The surface this nanobody covers is mostly helical, with hydrophobic side chains lying among polar and charged ones. It belongs to the target, a phosphopantetheine-binding protein from Patulibacter, possibly shown here as a single domain. All structures and binding outcomes below are computer predictions, not measurements.

Target sequence: MTPAETSPVPRTIEELRRTVGGLVGEDPDAISDDDDLVLDWALDSVRAMTFVGGLRKAGVEVTLLELTEAPTLSAWWALISARADGAR

Starting binder: QVQLQESGGGLVQAGGSLRLSCTYSGQDFILIEAGWFRQAPGKERETVATIDYEGGSAQYADAVKGRFTISRDNAKDTVYLEMNSLKPEDTAVYYCASLDLTSGGRLILNWGQGTQVTVSS

Predicted structure:
């Protein structure tokens, strides 16, 4: 297996929560699964673009437009996990 | 503010084709991405296709791959969705969306009003 397959892609919702804490500059444990990460938590645009770029480089084809359309931790996890392993 | 205007929806027979257009205008923004979403009655809104403004790369939902093509014409400030081999399950309101970066560094998601696509068998 290559390192790219284990790189920046969260493997659990809790790994994603930790990442999202960094994107919004807050304690991951303070973020509810259904909070609006863009409006309620002031998502850092540069960090969010970097996160999406890392996912896409690892073959997980999500876009920032899709993440902002459904801007919750639970929606992000559903999208990312569905696209992982099947990214073509 | 960014303004979005869709056109091209309508009624079409299964197996037919339509082209949707989304013209965008506005000031003081950088367009990051544009895309098409759809919502059928009783269902959640879902991604159909997206296109990166800068790189021009496109991404498609599995259900439309090989049948739909997203493209852009920067000279006309327009994003297109070419829909071929249409099926009744493609029936939905189709929404254009843009993700924009303001001069203040904020991301703003803008929506068109939606255009109905109805595919009859």
């Amino acid at each position: 297996m290559t390192p790219a397959e284990t790189s920046p892609v969260p493997r659990t919702i809790e790994e994603l929560r930790r990442t999202v804490g960094g994107l919004v500059g807050e304690d991951p444990d303070a973020i509810s699964d259904d909070d609006d990460l863009v409006l309620d938590w002031a998502l850092d645009s540069v960090r969010a673009m970097t996160f999406v770029g890392g996912l896409r480089k690892a073959g997980v084809e999500v876009t920032l437009l899709e993440l902002t359309e459904a801007p919750t931790l639970s929606a992000w996890w559903a999208l990312i996990s569905a696209r992982a392993d099947g990214a073509r | 503010q960014v303004q979005l205007q869709e056109s091209g929806g309508g009624l079409v027979q299964a197996g037919g084709s339509l082209r949707l257009s989304c013209t965008y205008s506005g000031q003081d923004f950088i367009l990051i991405e544009a895309g098409w979403f759809r919502q059928a009655p009783g269902k959640e809104r879902e991604t159909v296709a997206t296109i990166d403004y800068e790189g021009g790369s496109a991404q498609y939902a599995d259900a439309v791959k090989g049948r739909f093509t997203i493209s852009r014409d920067n000279a006309k400030d327009t994003v297109y969705l070419e829909m071929n081999s249409l099926k009744p399950e493609d029936t939905a309101v189709y929404y254009c969306a843009s993700l924009d970066l303001t001069s203040g560094g904020r991301l703003i998601l803008n929506w068109g009003q939606g255009t109905q696509v109805t595919v009859s068998s």

Residues are numbered sequentially along each chain, not by an antibody scheme. Each step alters the best design so far and is compared with it.

Problem: What does D52T/L99A, in CDR2 and CDR3, do to the starting binder?

Solution: Predicted affinity falls, and the pair is dropped. Binder Asp52 has no stable contact, whereas Leu99 rests against target Leu64, Leu65 and Thr68. Alanine may leave a hydrophobic gap, but the variant has no reliable pose to confirm this.

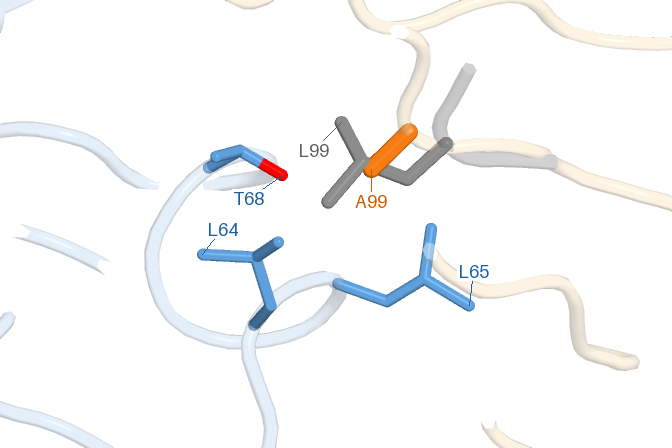
L99A beside target Leu64, Leu65 and Thr68, with the old side chain gray, the new one orange and target residues blue. Here and below, any dashes link polar atoms that lie close in one sampled model; the text follows the consensus of the predictions, so the two can differ.

Problem: How does T50I/L107Y, in the same two loops, fare?

Solution: It is predicted to bind worse and is set aside. Binder Thr50 lies against target Leu65, and Leu107 against target Ser45 and Leu64. Larger side chains may crowd these spots, though the variant's placement is uncertain.

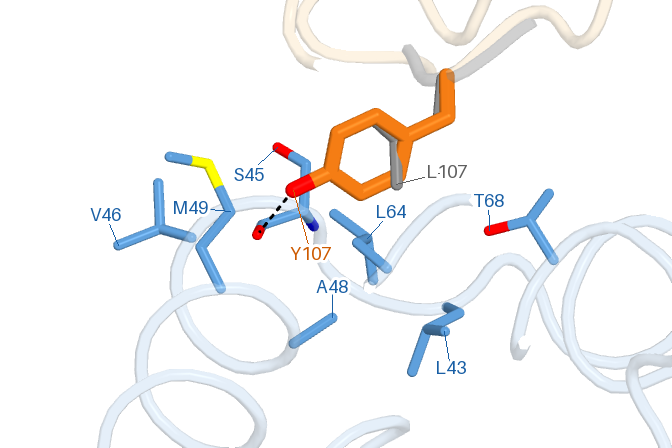
L107Y among target residues including Ser45, Met49 and Leu64.

Problem: What follows from R106I in CDR3?

Solution: Predicted binding is about the same, so the starting design stays. Neither arginine nor isoleucine holds a contact here, which may be why losing the charge matters little.

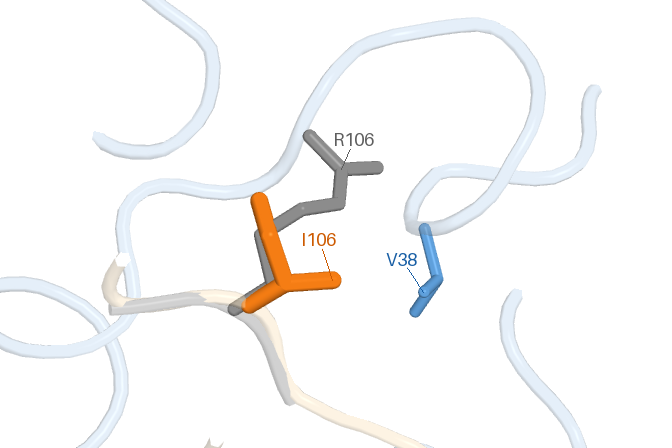
R106I near target Val38.

Problem: What is the effect of D52L/G55D in CDR2?

Solution: Predicted affinity rises, making this the best design so far. Neither original residue engages the target. Binder Leu52 now grazes target Arg56, while Asp55 has no lasting contact. Such sparse contacts do not explain the gain.

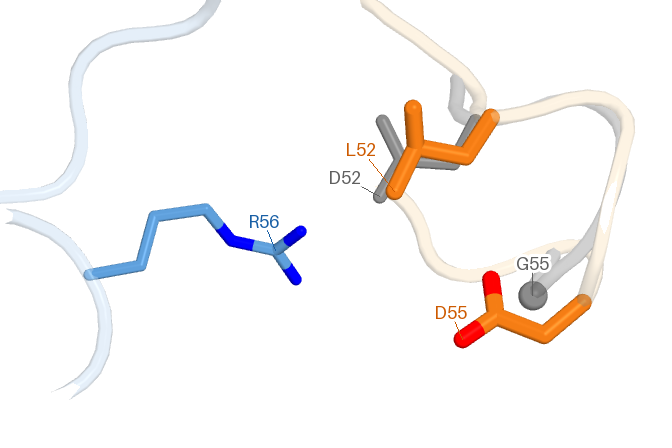
D52L/G55D near target Arg56.

Problem: How does the binder respond to A34K/L99F, in CDR1 and CDR3?

Solution: It is predicted to bind far worse, and both changes are discarded. Binder Ala34 skims target Leu65, and Leu99 meets target Leu64, Leu65 and Thr68. Lysine's charge or phenylalanine's bulk could disturb this hydrophobic region, but no dependable pose emerges.

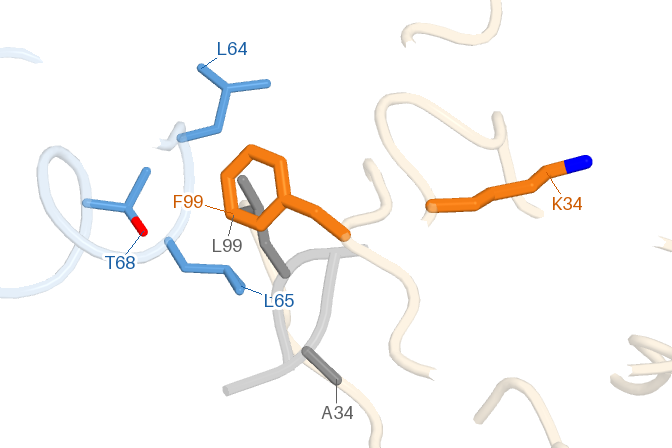
A34K/L99F with target Leu64, Leu65 and Thr68.

Problem: What happens with G35K/Q59N/L107V, one change in each CDR?

Solution: Predicted affinity drops sharply, with no credible pose, so none is kept. Binder Gly35 brushes target Leu65, leaving perhaps little room for lysine. Binder Gln59 hydrogen-bonds to the backbone of target Glu61, and Leu107 contacts target Ser45 and Leu64. Their shorter replacements may not reach.

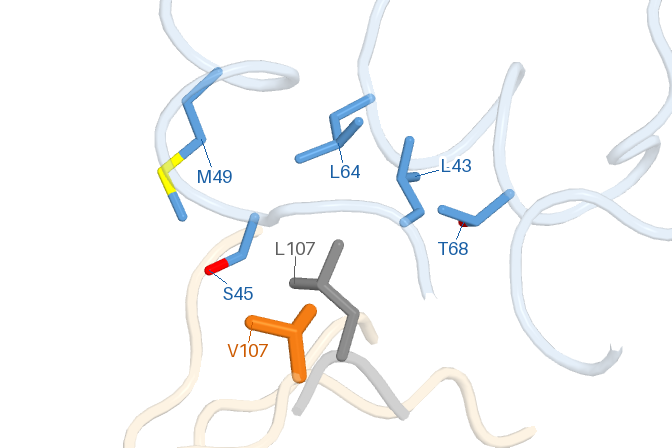
L107V overlaid on the earlier pose, near target Ser45, Met49 and Leu64.

Problem: Where does G35N/A97R/L109P, in CDR1 and CDR3, lead?

Solution: The variant is predicted to bind much worse and is abandoned. Binder Gly35 and Ala97 sit at the edge of target Leu65, and Leu109 leans on target Glu69. Polar bulk beside a leucine could be costly, as could proline's backbone constraint. The pose is too uncertain to say which.

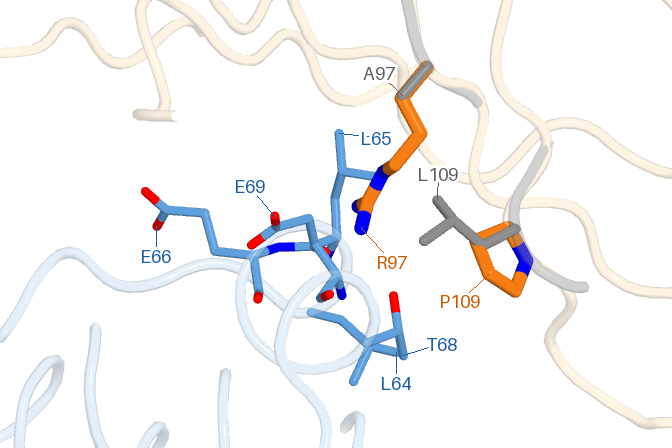
A97R/L109P overlaid on the earlier pose, near target Leu65, Thr68 and Glu69.

Problem: What comes of E33Y/A97L, also in CDR1 and CDR3?

Solution: Predicted affinity falls steeply, and the pair is rejected. Binder Glu33 hydrogen-bonds to target Thr63 and the backbone of Leu65. Tyrosine probably cannot reproduce that geometry, and leucine at binder position 97 may crowd target Leu65. No trustworthy pose separates these possibilities.

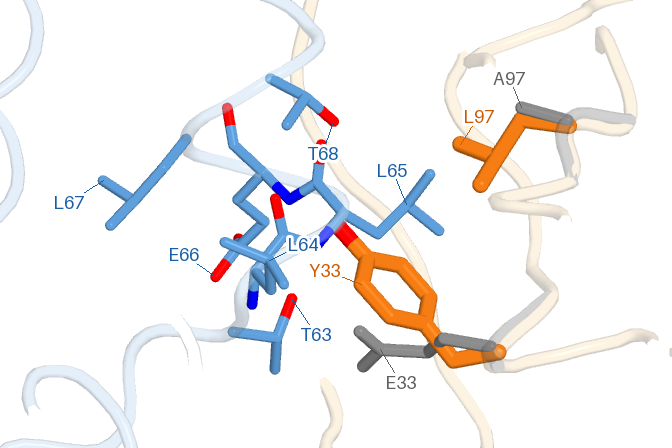
E33Y/A97L overlaid on the earlier pose, near target Thr63, Leu64 and Leu65.

Problem: What does L99A do alone?

Solution: The design is predicted to bind far worse and loses its defined pose, so leucine stays. This step isolates the change: with these neighbours, the binder seems to depend on Leu99 covering target Leu64, Leu65 and Thr68.

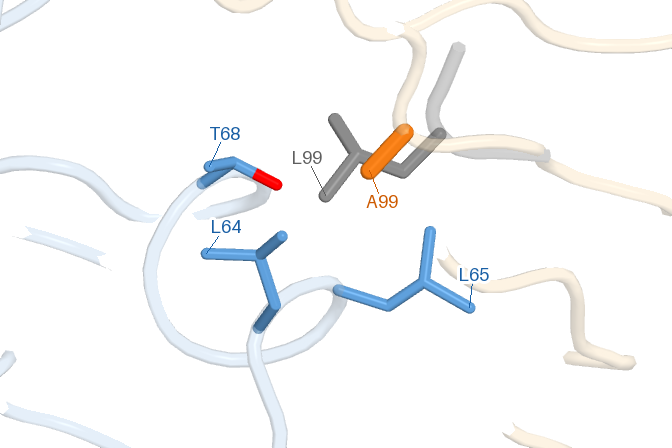
L99A facing target Leu64, Leu65 and Thr68.

Problem: What does L101A, also in CDR3, do alone?

Solution: Predicted affinity rises, and the change is carried forward. Binder Leu101 only grazes target Ser45 and Met49, and alanine retains just the light touch on Ser45. Binder Gly105 gains a backbone-to-backbone hydrogen bond with target Ser45, suggesting that less bulk lets the loop settle.

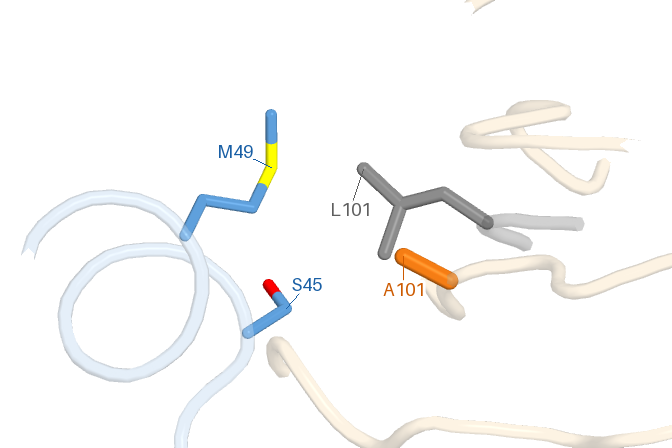
L101A beside target Ser45 and Met49.

Problem: How does G35A/E54S/L99D, spanning all three CDRs, compare?

Solution: It is predicted to bind much worse and is not retained. Binder Gly35 borders target Leu65, and Glu54 has no stable contact. Aspartate at binder position 99 would put a charge against target Leu64 and Leu65, a plausible cause that remains unconfirmed without a reliable pose.

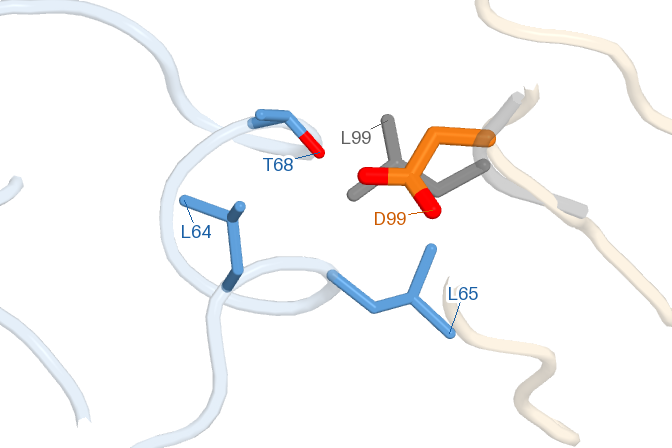
L99D overlaid on the earlier pose, near target Leu64, Leu65 and Thr68.

Problem: What results from Y53F/A58T/G105N, in CDR2 and CDR3?

Solution: Predicted affinity holds level, and the best design so far stands. Binder positions 53 and 58 have no firm contacts before or after. Binder Asn105 keeps the backbone-to-backbone bond with target Ser45, which needs no particular side chain. Another bond to Ser45 disappears, as does that from binder Glu33 to target Thr63, without evident cost.

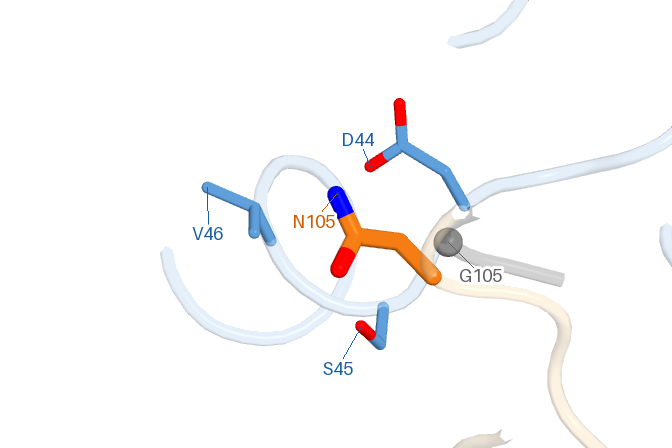
G105N beside target Asp44, Ser45 and Val46.

Problem: What is the outcome of I32L/A34M/S57Y, in CDR1 and CDR2?

Solution: The design is predicted to bind better, and all three changes stay. Where serine had no stable contact, binder Tyr57 lies against target Arg56 and Glu61 and hydrogen-bonds to Glu61, as binder Gln59 now does too. Binder position 32 trades packing on target Met49 for lighter contacts, and Met34, like alanine, only skims target Leu65. Some framework packing on target Glu69 is lost. Tyrosine's ring and hydroxyl plausibly help, but their share is not isolated.

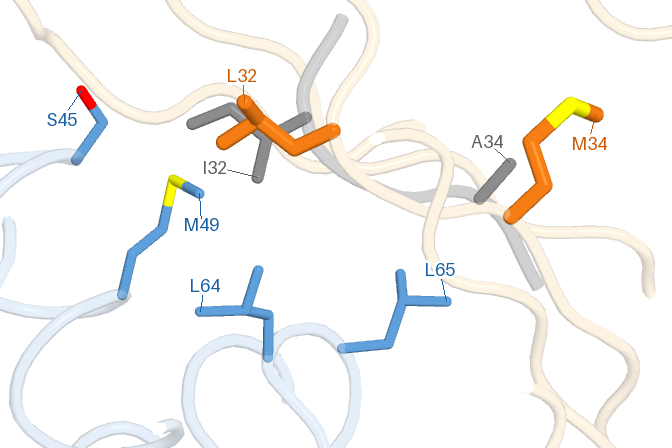
I32L/A34M with target Ser45, Met49, Leu64 and Leu65.

Problem: How does L32Y/L99I/L109R, in CDR1 and CDR3, turn out?

Solution: Predicted affinity falls a long way, and the changes are dropped. Binder Leu32 and Leu99 both adjoin target Leu64, where a large ring or different branching may fit poorly. Arginine replacing binder Leu109 might pair with target Glu69, but no convincing pose supports that.

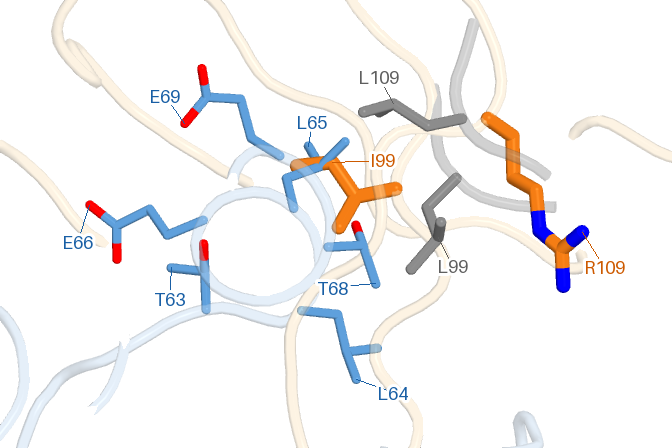
L99I/L109R overlaid on the earlier pose, near target Leu64, Leu65 and Glu69.

Problem: What does E54S/L99A, in CDR2 and CDR3, do here?

Solution: It is predicted to bind better and becomes the best design so far. Binder Ser54 gives up glutamate's faint contact with target Met49, and binder Leu52 now rests on that methionine. Binder Ala99 loses target Thr68 but keeps Leu64 and Leu65, while binder Leu32 and Leu107 close onto Leu64. L99A alone was harmful earlier, so E54S or the changes kept since then probably let neighbours compensate.

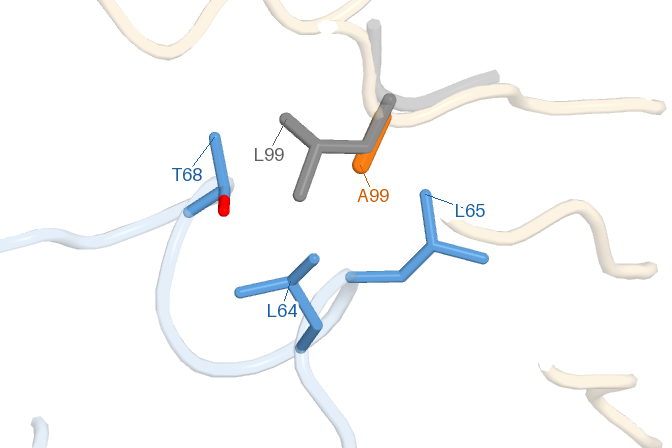
L99A against target Leu64, Leu65 and Thr68.

Problem: What difference does R106Q/I108V in CDR3 make?

Solution: Predicted binding is essentially unchanged, and the pair is not adopted. Old and new side chains alike only brush the target, binder position 106 at Val38 and Leu39, and position 108 at Thr68. Both seem peripheral.

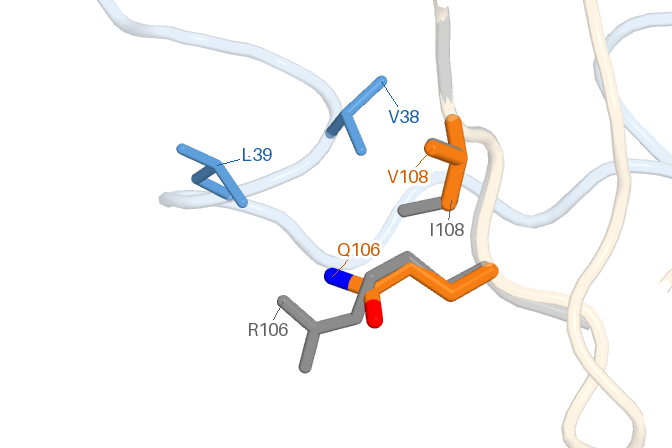
R106Q/I108V with target Val38 and Leu39.

Problem: How does D28G/R106Q, in CDR1 and CDR3, perform?

Solution: Predicted affinity stays about level, so neither change is kept. Binder position 28 has no stable contact either way, and Gln106 grazes target Leu39 but no longer Val38. Binder Gly105 adds a hydrogen bond to target Ser45 without apparent benefit.

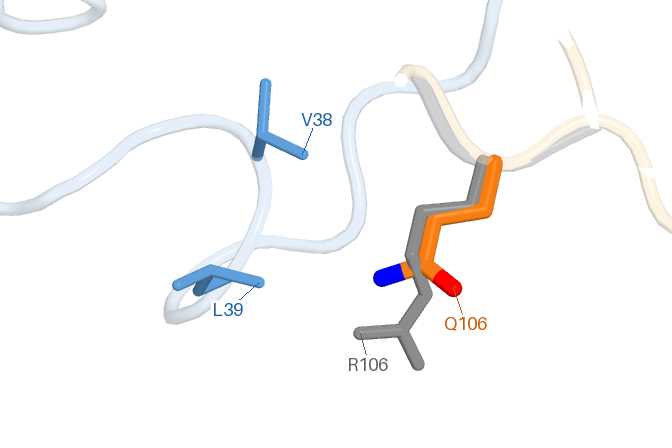
R106Q near target Val38 and Leu39.

The best design overall carries I32L/A34M/D52L/E54S/G55D/S57Y/L99A/L101A. It is predicted to bind far better than the start, with a confidently modelled interface.

Final binder: QVQLQESGGGLVQAGGSLRLSCTYSGQDFILLEMGWFRQAPGKERETVATILYSDGYAQYADAVKGRFTISRDNAKDTVYLEMNSLKPEDTAVYYCASADATSGGRLILNWGQGTQVTVSS

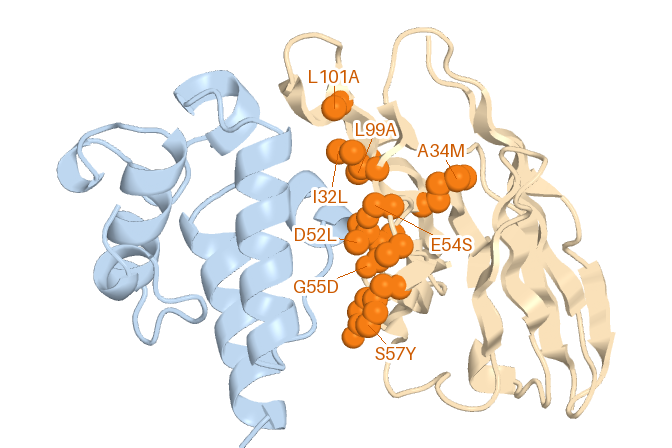
The final complex, target pale blue and binder pale orange, with side chains that differ from the start as orange spheres.

The predictions favor close, largely hydrophobic cover of target Leu64 and Leu65, supplied by binder Leu32, Phe37, Thr50, Ala99 and Leu107, with Leu52 on target Met49. Leucine suits binder position 99 in earlier designs, and alanine works only with the later neighbours. Position 101 favors alanine over leucine.

Around this patch, the predictions favor matched polar partners. Binder Glu33 hydrogen-bonds to the backbone of target Leu64 and Leu65, and the Gly105 backbone to target Ser45. Binder Tyr57 and Gln59 bond to target Glu61, and Thr47 to target Glu66. Salt bridges join binder Asp55 to target Arg56, and binder Arg45 to target Glu69, on which binder Leu109 and Trp111 also rest.

The predictions argue against added charge or bulk at binder positions 35, 97 and 99, and against replacing Glu33, Leu107 or Leu109, although these warnings come from combined changes.